Designing a minibinder against a DUF6841 domain-containing protein

The target is a DUF6841 domain-containing protein from Rhodospirillales.

Target sequence: MADEMTAEKAGAFFHTYSEAFAAYDLDRVMDHHDHPLTVVTAAGPQVFPEREQARAFLGAQMEAYRRLGMAWPVPAAAITVAYNHDLVRAEVRWILRSRDGEGIAGWTTIYLLRRAETGWKLAIVVSPEEPQALAALGTPGPASPAV

Starting binder: SSKYKKALKKLIEKFEKQKEKFGGGGDYVIFLTEEELEEITKDLSEEEKREFKELVANFAENYPEIIKELRQ

This is the structural model for those sequences.
């Protein structure tokens, strides 16, 4: 019970994940991810076996958000399903806010979280919407989302 | 429907409890387990449950309309 992924714990996880992106702190963003990390878009899966392989990818994503003028990403809604004590799926609606508070982009991302020794980690990221949303805004990132 | 309105009331009650813990930032945010969502929507039709889930997924955008509906 104490180690289960409650709605409160999911909220805390995505809040701290959001804060890492708001600070543009790539190391803190990477700390939320498992290794191997798998990212799936319509272009197919990409697998990053180690932290350093994921760094360029997540960094490029972060730079795309910087080009958009993102000041903070809001995890506006999250719905979670616990498959067991160690595996949780989360469906998260993100809204990227500018410094002025305007919503500049939004999309839904699906995550599989695994309970690791040091806490919950994002093992699989499925982004059905983000690549096309970024392309439509003239700021295509790599073919994968972090947020 | 009156059942749908009751589900909206439960959703807002959940939001209000979470707002005290996750307040700040100026956005309307909601975190649910699927078990909680099923409990909130247990009396709705399958079509209404799907509509409700989409409404929750876009909670921030839908919040003004939810409040407007509850005031009627």
């Amino acid at each position: 019970m104490a180690d289960e992924m409650t709605a409160e714990k999911a909220g805390a996880f995505f809040h701290t994940y959001s804060e890492a992106f708001a600070a543009y702190d790539l190391d803190r963003v990477m700390d939320h991810h498992d290794h191997p990390l798998t990212v799936v878009t319509a272009a197919g899966p990409q697998v990053f076996p180690e932290r350093e392989q994921a760094r360029a990818f997540l960094g490029a994503q972060m730079e795309a958000y910087r080009r958009l003028g993102m000041a903070w990403p809001v995890p506006a809604a999250a719905i979670t399903v616990a498959y067991n004590h160690d595996l949780v799926r989360a469906e998260v609606r993100w809204i990227l806010r500018s410094r002025d508070g305007e919503g500049i982009a939004g999309w839904t991302t699906i995550y599989l979280l695994r309970r690791a020794e040091t806490g919950w980690k994002l093992a699989i990221v499925v982004s059905p919407e983000e690549p096309q949303a970024l392309a439509a805004l003239g700021t295509p990132g790599p073919a994968s989302p972090a947020v | 429907s009156s059942k749908y309105k009751k589900a909206l009331k439960k959703l807002i009650e959940k939001f209000e409890k979470q707002k005290e813990k996750f307040g700040g930032g100026g956005d309307y945010v909601i975190f649910l387990t699927e078990e909680e969502l099923e409990e909130i929507t247990k009396d709705l039709s399958e079509e209404e449950k799907r509509e409700f889930k989409e409404l929750v997924a876009n909670f921030a955008e839908n919040y003004p309309e939810i409040i407007k509906e509850l005031r009627q």

All structures and binding changes here are computed predictions, not laboratory measurements.

1. The first mutant is Q18V/K21H/Y28W. In the binder's first helix, Gln18 grazes target Ala7 and Lys21 forms a salt bridge with target Glu8; loop residue Tyr28 grazes target Ala76. The predicted change in binding is a large decrease, so the starting binder remains the working design. Val18 meets Glu8 and Trp28 still only brushes Ala76, while His21 loses steady contact. A second salt bridge, from binder Glu61 to target Arg93, also disappears. Losing these charge pairs may contribute.

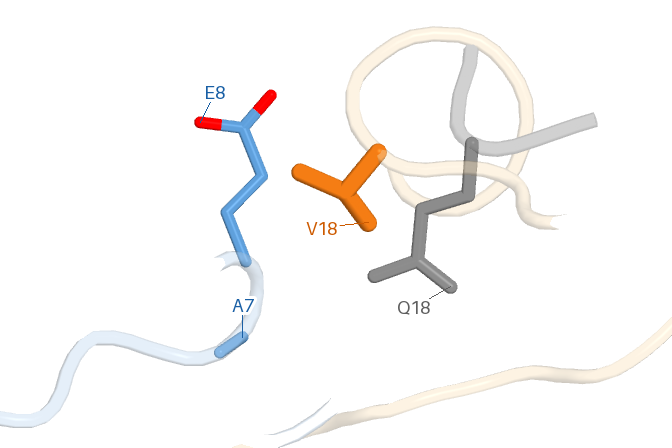
Q18V beside target Ala7 and Glu8, with the old side chain gray, the new one orange and target residues blue. Each close-up shows one of several predicted models, with close polar atoms joined by dashes; the text counts only contacts that most of the models share.

2. Next comes Q18M/G25Y/I30Q. Binder Gln18 skims target Ala7, and loop residue Gly25 has no steady partner. Strand residue Ile30 makes backbone hydrogen bonds with target Ala76 and Ala78 and rests against Ala77. Predicted affinity decreases relative to the working design. Met18 reaches Ala7 and Tyr25 reaches target His15, but Gln30 keeps only the backbone bonds. Polar glutamine may suit this small hydrophobic patch poorly, though its effect is not isolated.

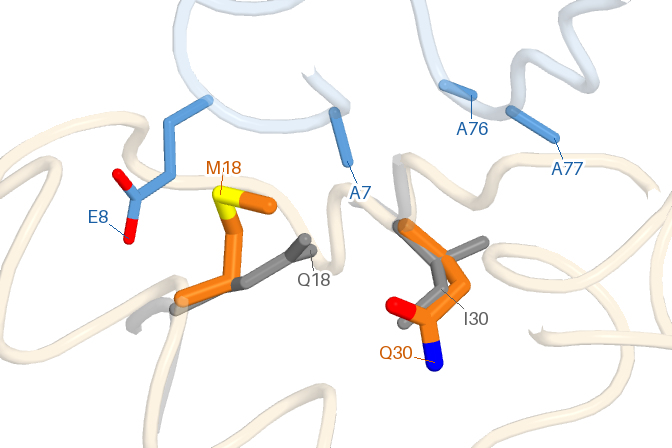
I30Q and Q18M with target Ala7, Glu8, Ala76 and Ala77.

3. In G25F/E34Q/R71N, binder Gly25 and Arg71 start without steady contacts. Glu34, in the second helix, bonds to the backbone of target Thr80, touches Val81 and pairs with Arg89. The complex is expected to be more stable, and this mutant becomes the working design. Phe25 lies against target His15, Val74 and Pro75, Gln34 keeps everything except the salt bridge, and Asn71 makes no contact. The added aromatic packing could help, but the three replacements share the credit.

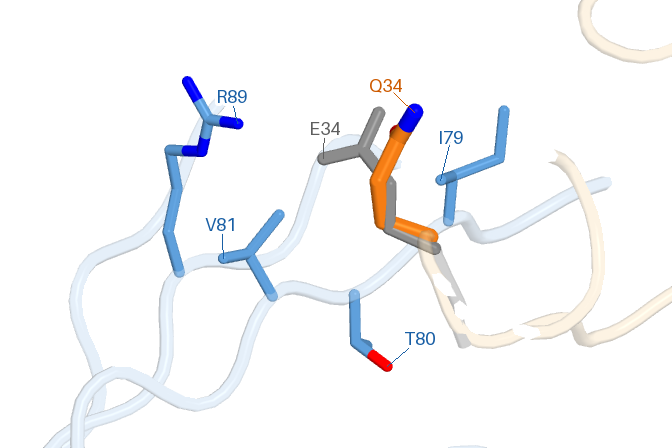
E34Q with target Ile79, Thr80, Val81 and Arg89.

4. A57M replaces an alanine in the binder's third helix that only grazes target Ala77 and Arg93. The computed effect on binding is an increase, and Met57 joins the working design. It packs against target Ile79, Glu91, Val92 and Arg93, while binder Lys53 gains a salt bridge to Glu91. The long, flexible side chain probably fills space over the target's strands that alanine leaves empty.

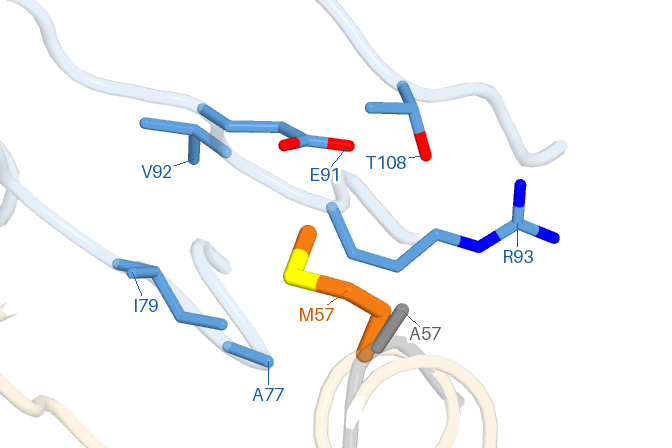
A57M among target Ala77, Ile79, Glu91, Val92 and Arg93.

5. L8M/G24V/K68E changes the binder's first helix, loop and third helix at positions without steady target contacts. Modelled affinity is roughly maintained, and the working design stands. The new side chains also stay off the target, which likely explains the result. Binder Phe31 picks up target Ala10 and Phe14 without evident benefit.

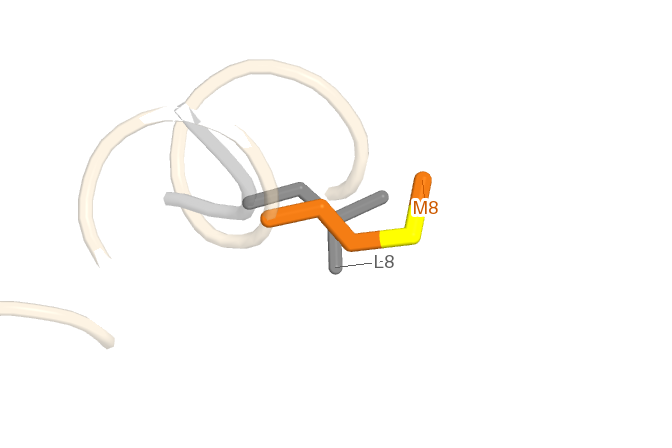
L8M, with no target residue near enough to draw.

6. V29K/F31V/A60K alters binder Val29, which touches target Ala76; strand residue Phe31, which contacts Ala7, Gly11, Pro75 and Ala78; and Ala60, which brushes Ala76 and Ile95. The complex is predicted to be far less stable. Lys29 meets target Val74 instead, Val31 retains only Ala7 and Ala78, and Lys60 touches Ile95 but lies near the positive Arg97. Both reduced packing and charge repulsion are plausible causes.

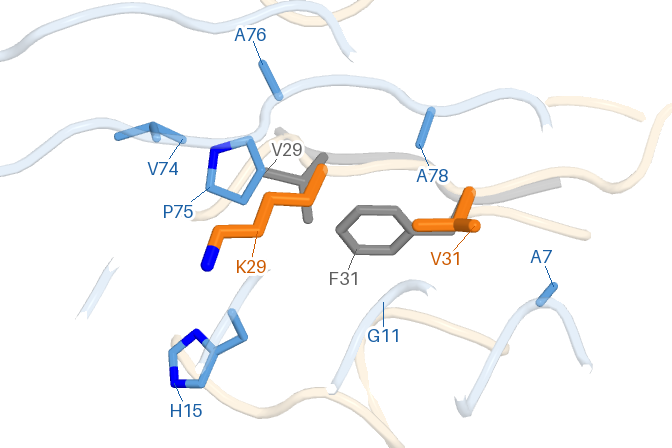
F31V and V29K with target Ala7, Gly11, Val74, Pro75, Ala76 and Ala78.

7. G24V now appears alone, at a binder loop glycine with no steady partner. The predicted change in binding is negligible, and Gly24 stays. Valine makes no lasting contact either, so the loop seems to accept the bulk without using it.

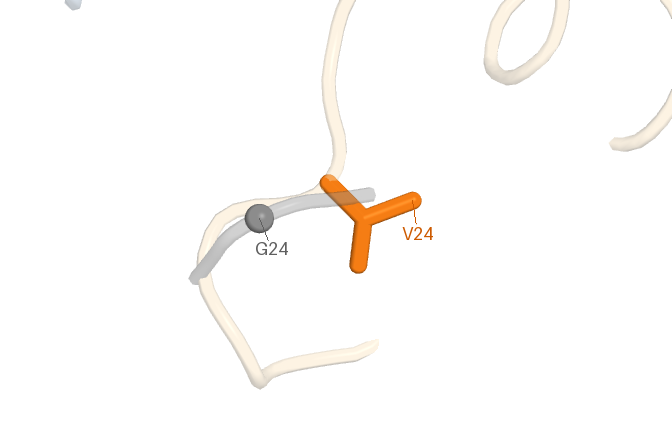
G24V, with no target residue within drawing range.

8. F25K/L32F/E61L replaces binder Phe25, lying on target His15, Val74 and Pro75; Leu32, backbone-bonded to Ala78 and Thr80; and Glu61, now only skimming Arg93 and Ile95. Computed affinity falls sharply against the working design. Lys25 merely grazes target Trp72, Leu61 has no steady contact, and binder Val56 leaves target Ile79, although Phe32 keeps its backbone bonds. Lysine may suit the largely nonpolar patch poorly, or Phe32 may disturb nearby packing.

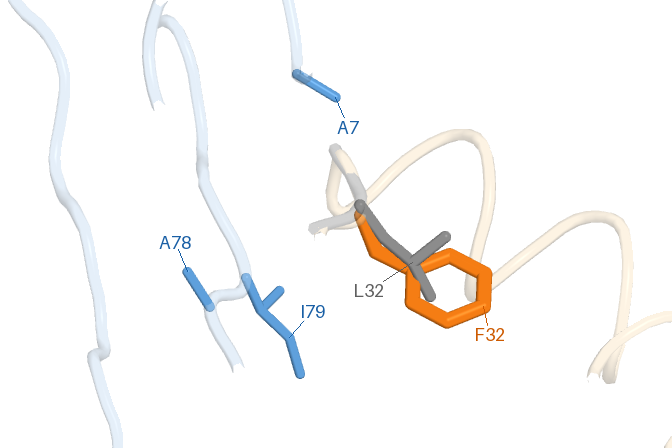
L32F beside target Ala7, Ala78 and Ile79.

9. In V29L/F31M/Q34W, binder Val29 starts against target Ala76, Phe31 between the target's helix and strand, and Gln34 at Thr80 and Val81. A much less stable complex is expected. The mutant has no reliable predicted placement, so its contacts cannot be read. Reshaping three contact residues in and around the binding strand may spoil its fit.

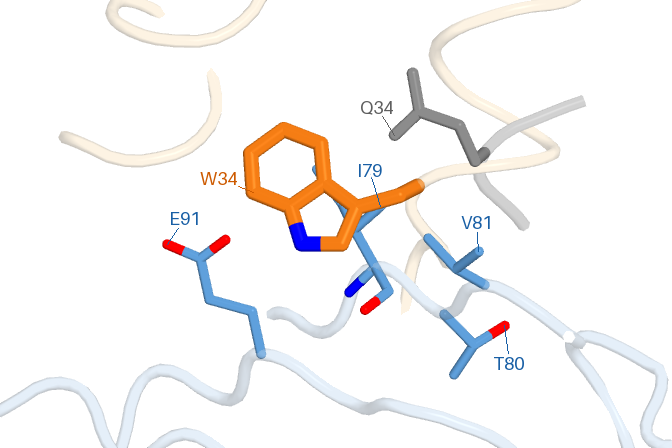
Q34W overlaid on the earlier design's pose, near target Ile79, Thr80, Val81 and Glu91.

10. R50K replaces an arginine in the binder's third helix that has no steady target contact. Predicted binding shows essentially no change, and Arg50 is kept. Lysine preserves the charge and likewise stays clear of the target, so the interface probably feels little difference.

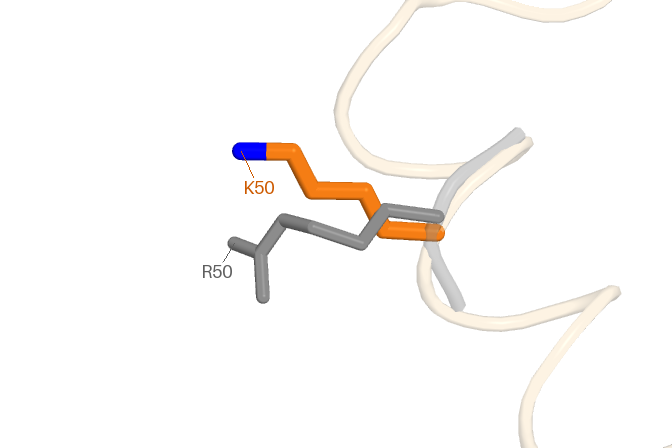
R50K, with no target residue close enough to show.

11. F15Y/F25G/L70V changes binder Phe15 and Leu70, both without target contacts, and Phe25, which covers target His15, Val74 and Pro75. Modelled affinity holds about level, leaving the working design as it is. None of the new residues contacts the target steadily. Phe25 thus looks dispensable here, which cautions against crediting it for mutant 3 or blaming its lost packing alone for mutant 8.

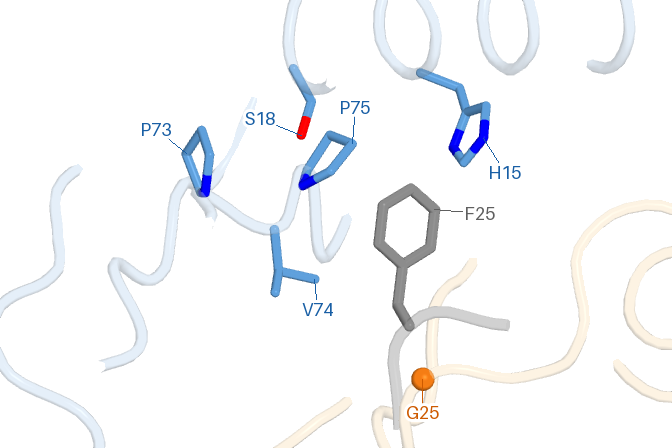
F25G with target His15, Val74 and Pro75.

12. K53M replaces the third-helix lysine that leans on target Ile79 and pairs with Glu91. The complex is predicted to be much less stable, and no trustworthy binding arrangement emerges. Methionine offers similar length without the charge, suggesting that the pairing with Glu91 matters.

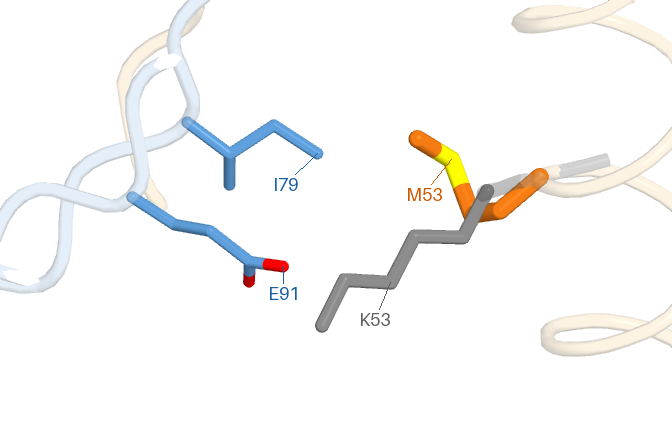
K53M laid onto the earlier design's pose, beside target Ile79 and Glu91.

13. I30F changes the binder strand residue that hydrogen-bonds to target Ala76 and Ala78 and sits against Ala77. The computed effect is a large loss of binding. The binder shifts, Phe30 only brushes Ala77 and Ala78, and the backbone bonds vanish. Binder Phe22 also leaves target Glu8 and Gly11, and Phe25 leaves His15. The ring probably does not fit where the strands pair.

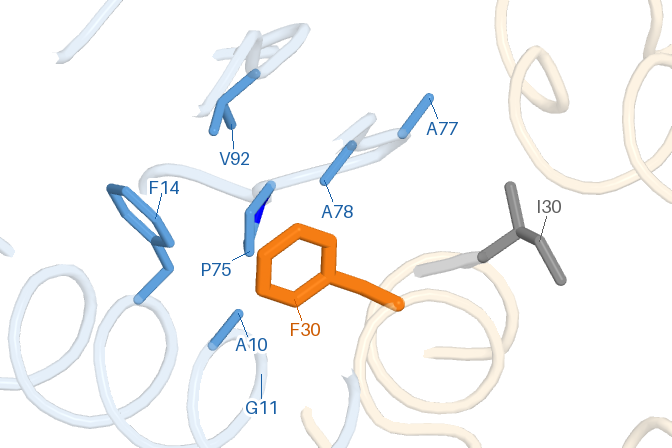
I30F with target Phe14, Pro75, Ala77, Ala78 and Val92.

14. N58Y replaces a residue in the binder's third helix that just reaches target Arg93. Predicted affinity drops far below that of the working design. The mutant cannot be placed with confidence, and the slight original contact does not explain why.

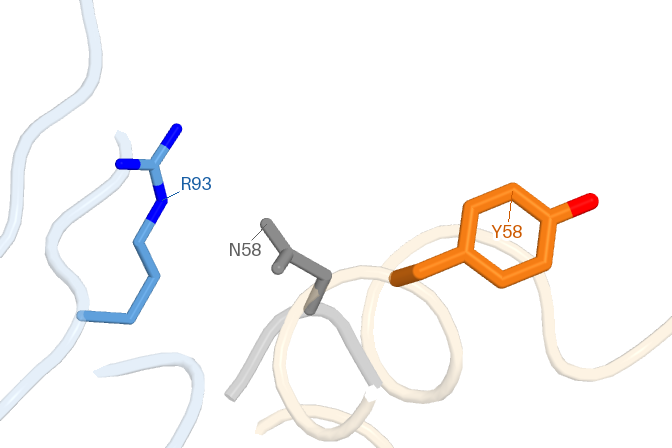
N58Y superimposed on the earlier design's pose, near target Arg93.

15. I30L returns to binder Ile30, with its backbone bonds to target Ala76 and Ala78 and its contact with Ala77. The complex is expected to be far less stable, with no dependable docked position. Leucine matches isoleucine in size, so shape seems important. Isoleucine branches next to the backbone, a strand-favoring feature that leucine, phenylalanine and glutamine all lack.

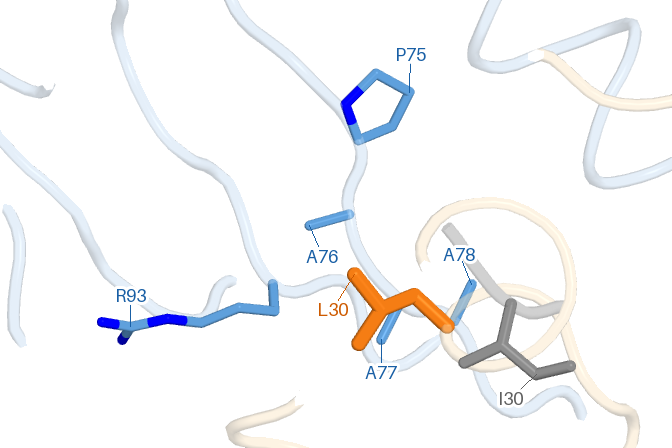
I30L set onto the earlier design's pose, with target Ala76, Ala77 and Ala78.

16. L32V changes the binder strand residue whose backbone bonds to target Ala78 and Thr80. Predicted binding is about the same, and Leu32 stays. Val32 keeps both bonds and touches target Ile79, while binder Gln18 gains a hydrogen bond to target Glu8. This position seems to work mainly through its backbone, which valine preserves.

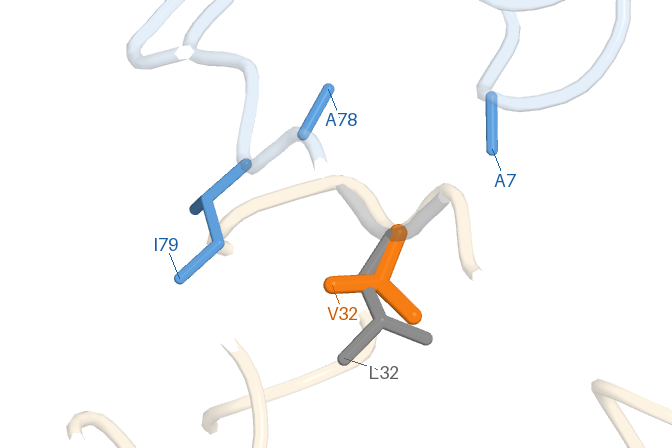
L32V beside target Ala7, Ala78 and Ile79.

The best design is mutant 4, carrying G25F/E34Q/A57M/R71N. Its interface is modelled with confidence, and it is predicted to bind far better than the starting binder.

Final binder: SSKYKKALKKLIEKFEKQKEKFGGFGDYVIFLTQEELEEITKDLSEEEKREFKELVMNFAENYPEIIKELNQ

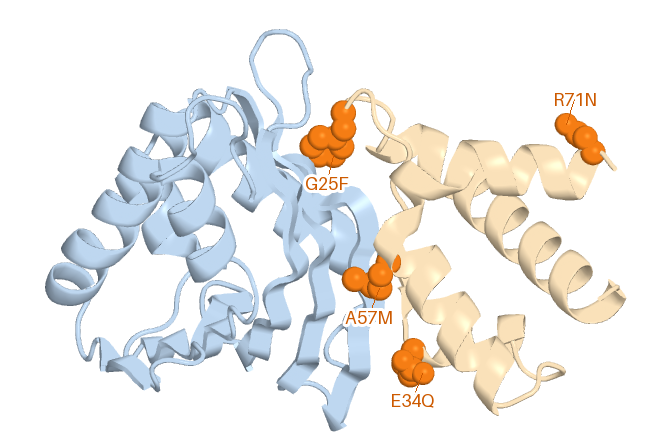
The final complex, with the target pale blue, the binder pale orange and side chains that differ from the start as orange spheres.

The predictions favor a binder strand whose backbone pairs with target Ala76, Ala78 and Thr80. They favor isoleucine at binder position 30, while 32 accepts leucine or valine and 34 can do without its salt bridge. Phe22 and Phe31 provide aromatic packing against the target's helix, and Asp27 pairs with target Arg97, though none is tested alone. On the third helix, the predictions favor a long hydrophobic methionine at 57, over target Ile79 and Val92, and a positive lysine at 53, beside Glu91. Phe25 appears optional.

They disfavor leucine or phenylalanine at 30, uncharged methionine at 53 and tyrosine at 58. With less certainty, since these changes come in combinations, they also argue against removing Lys21, shrinking Phe31 or placing a positive charge near target Arg97.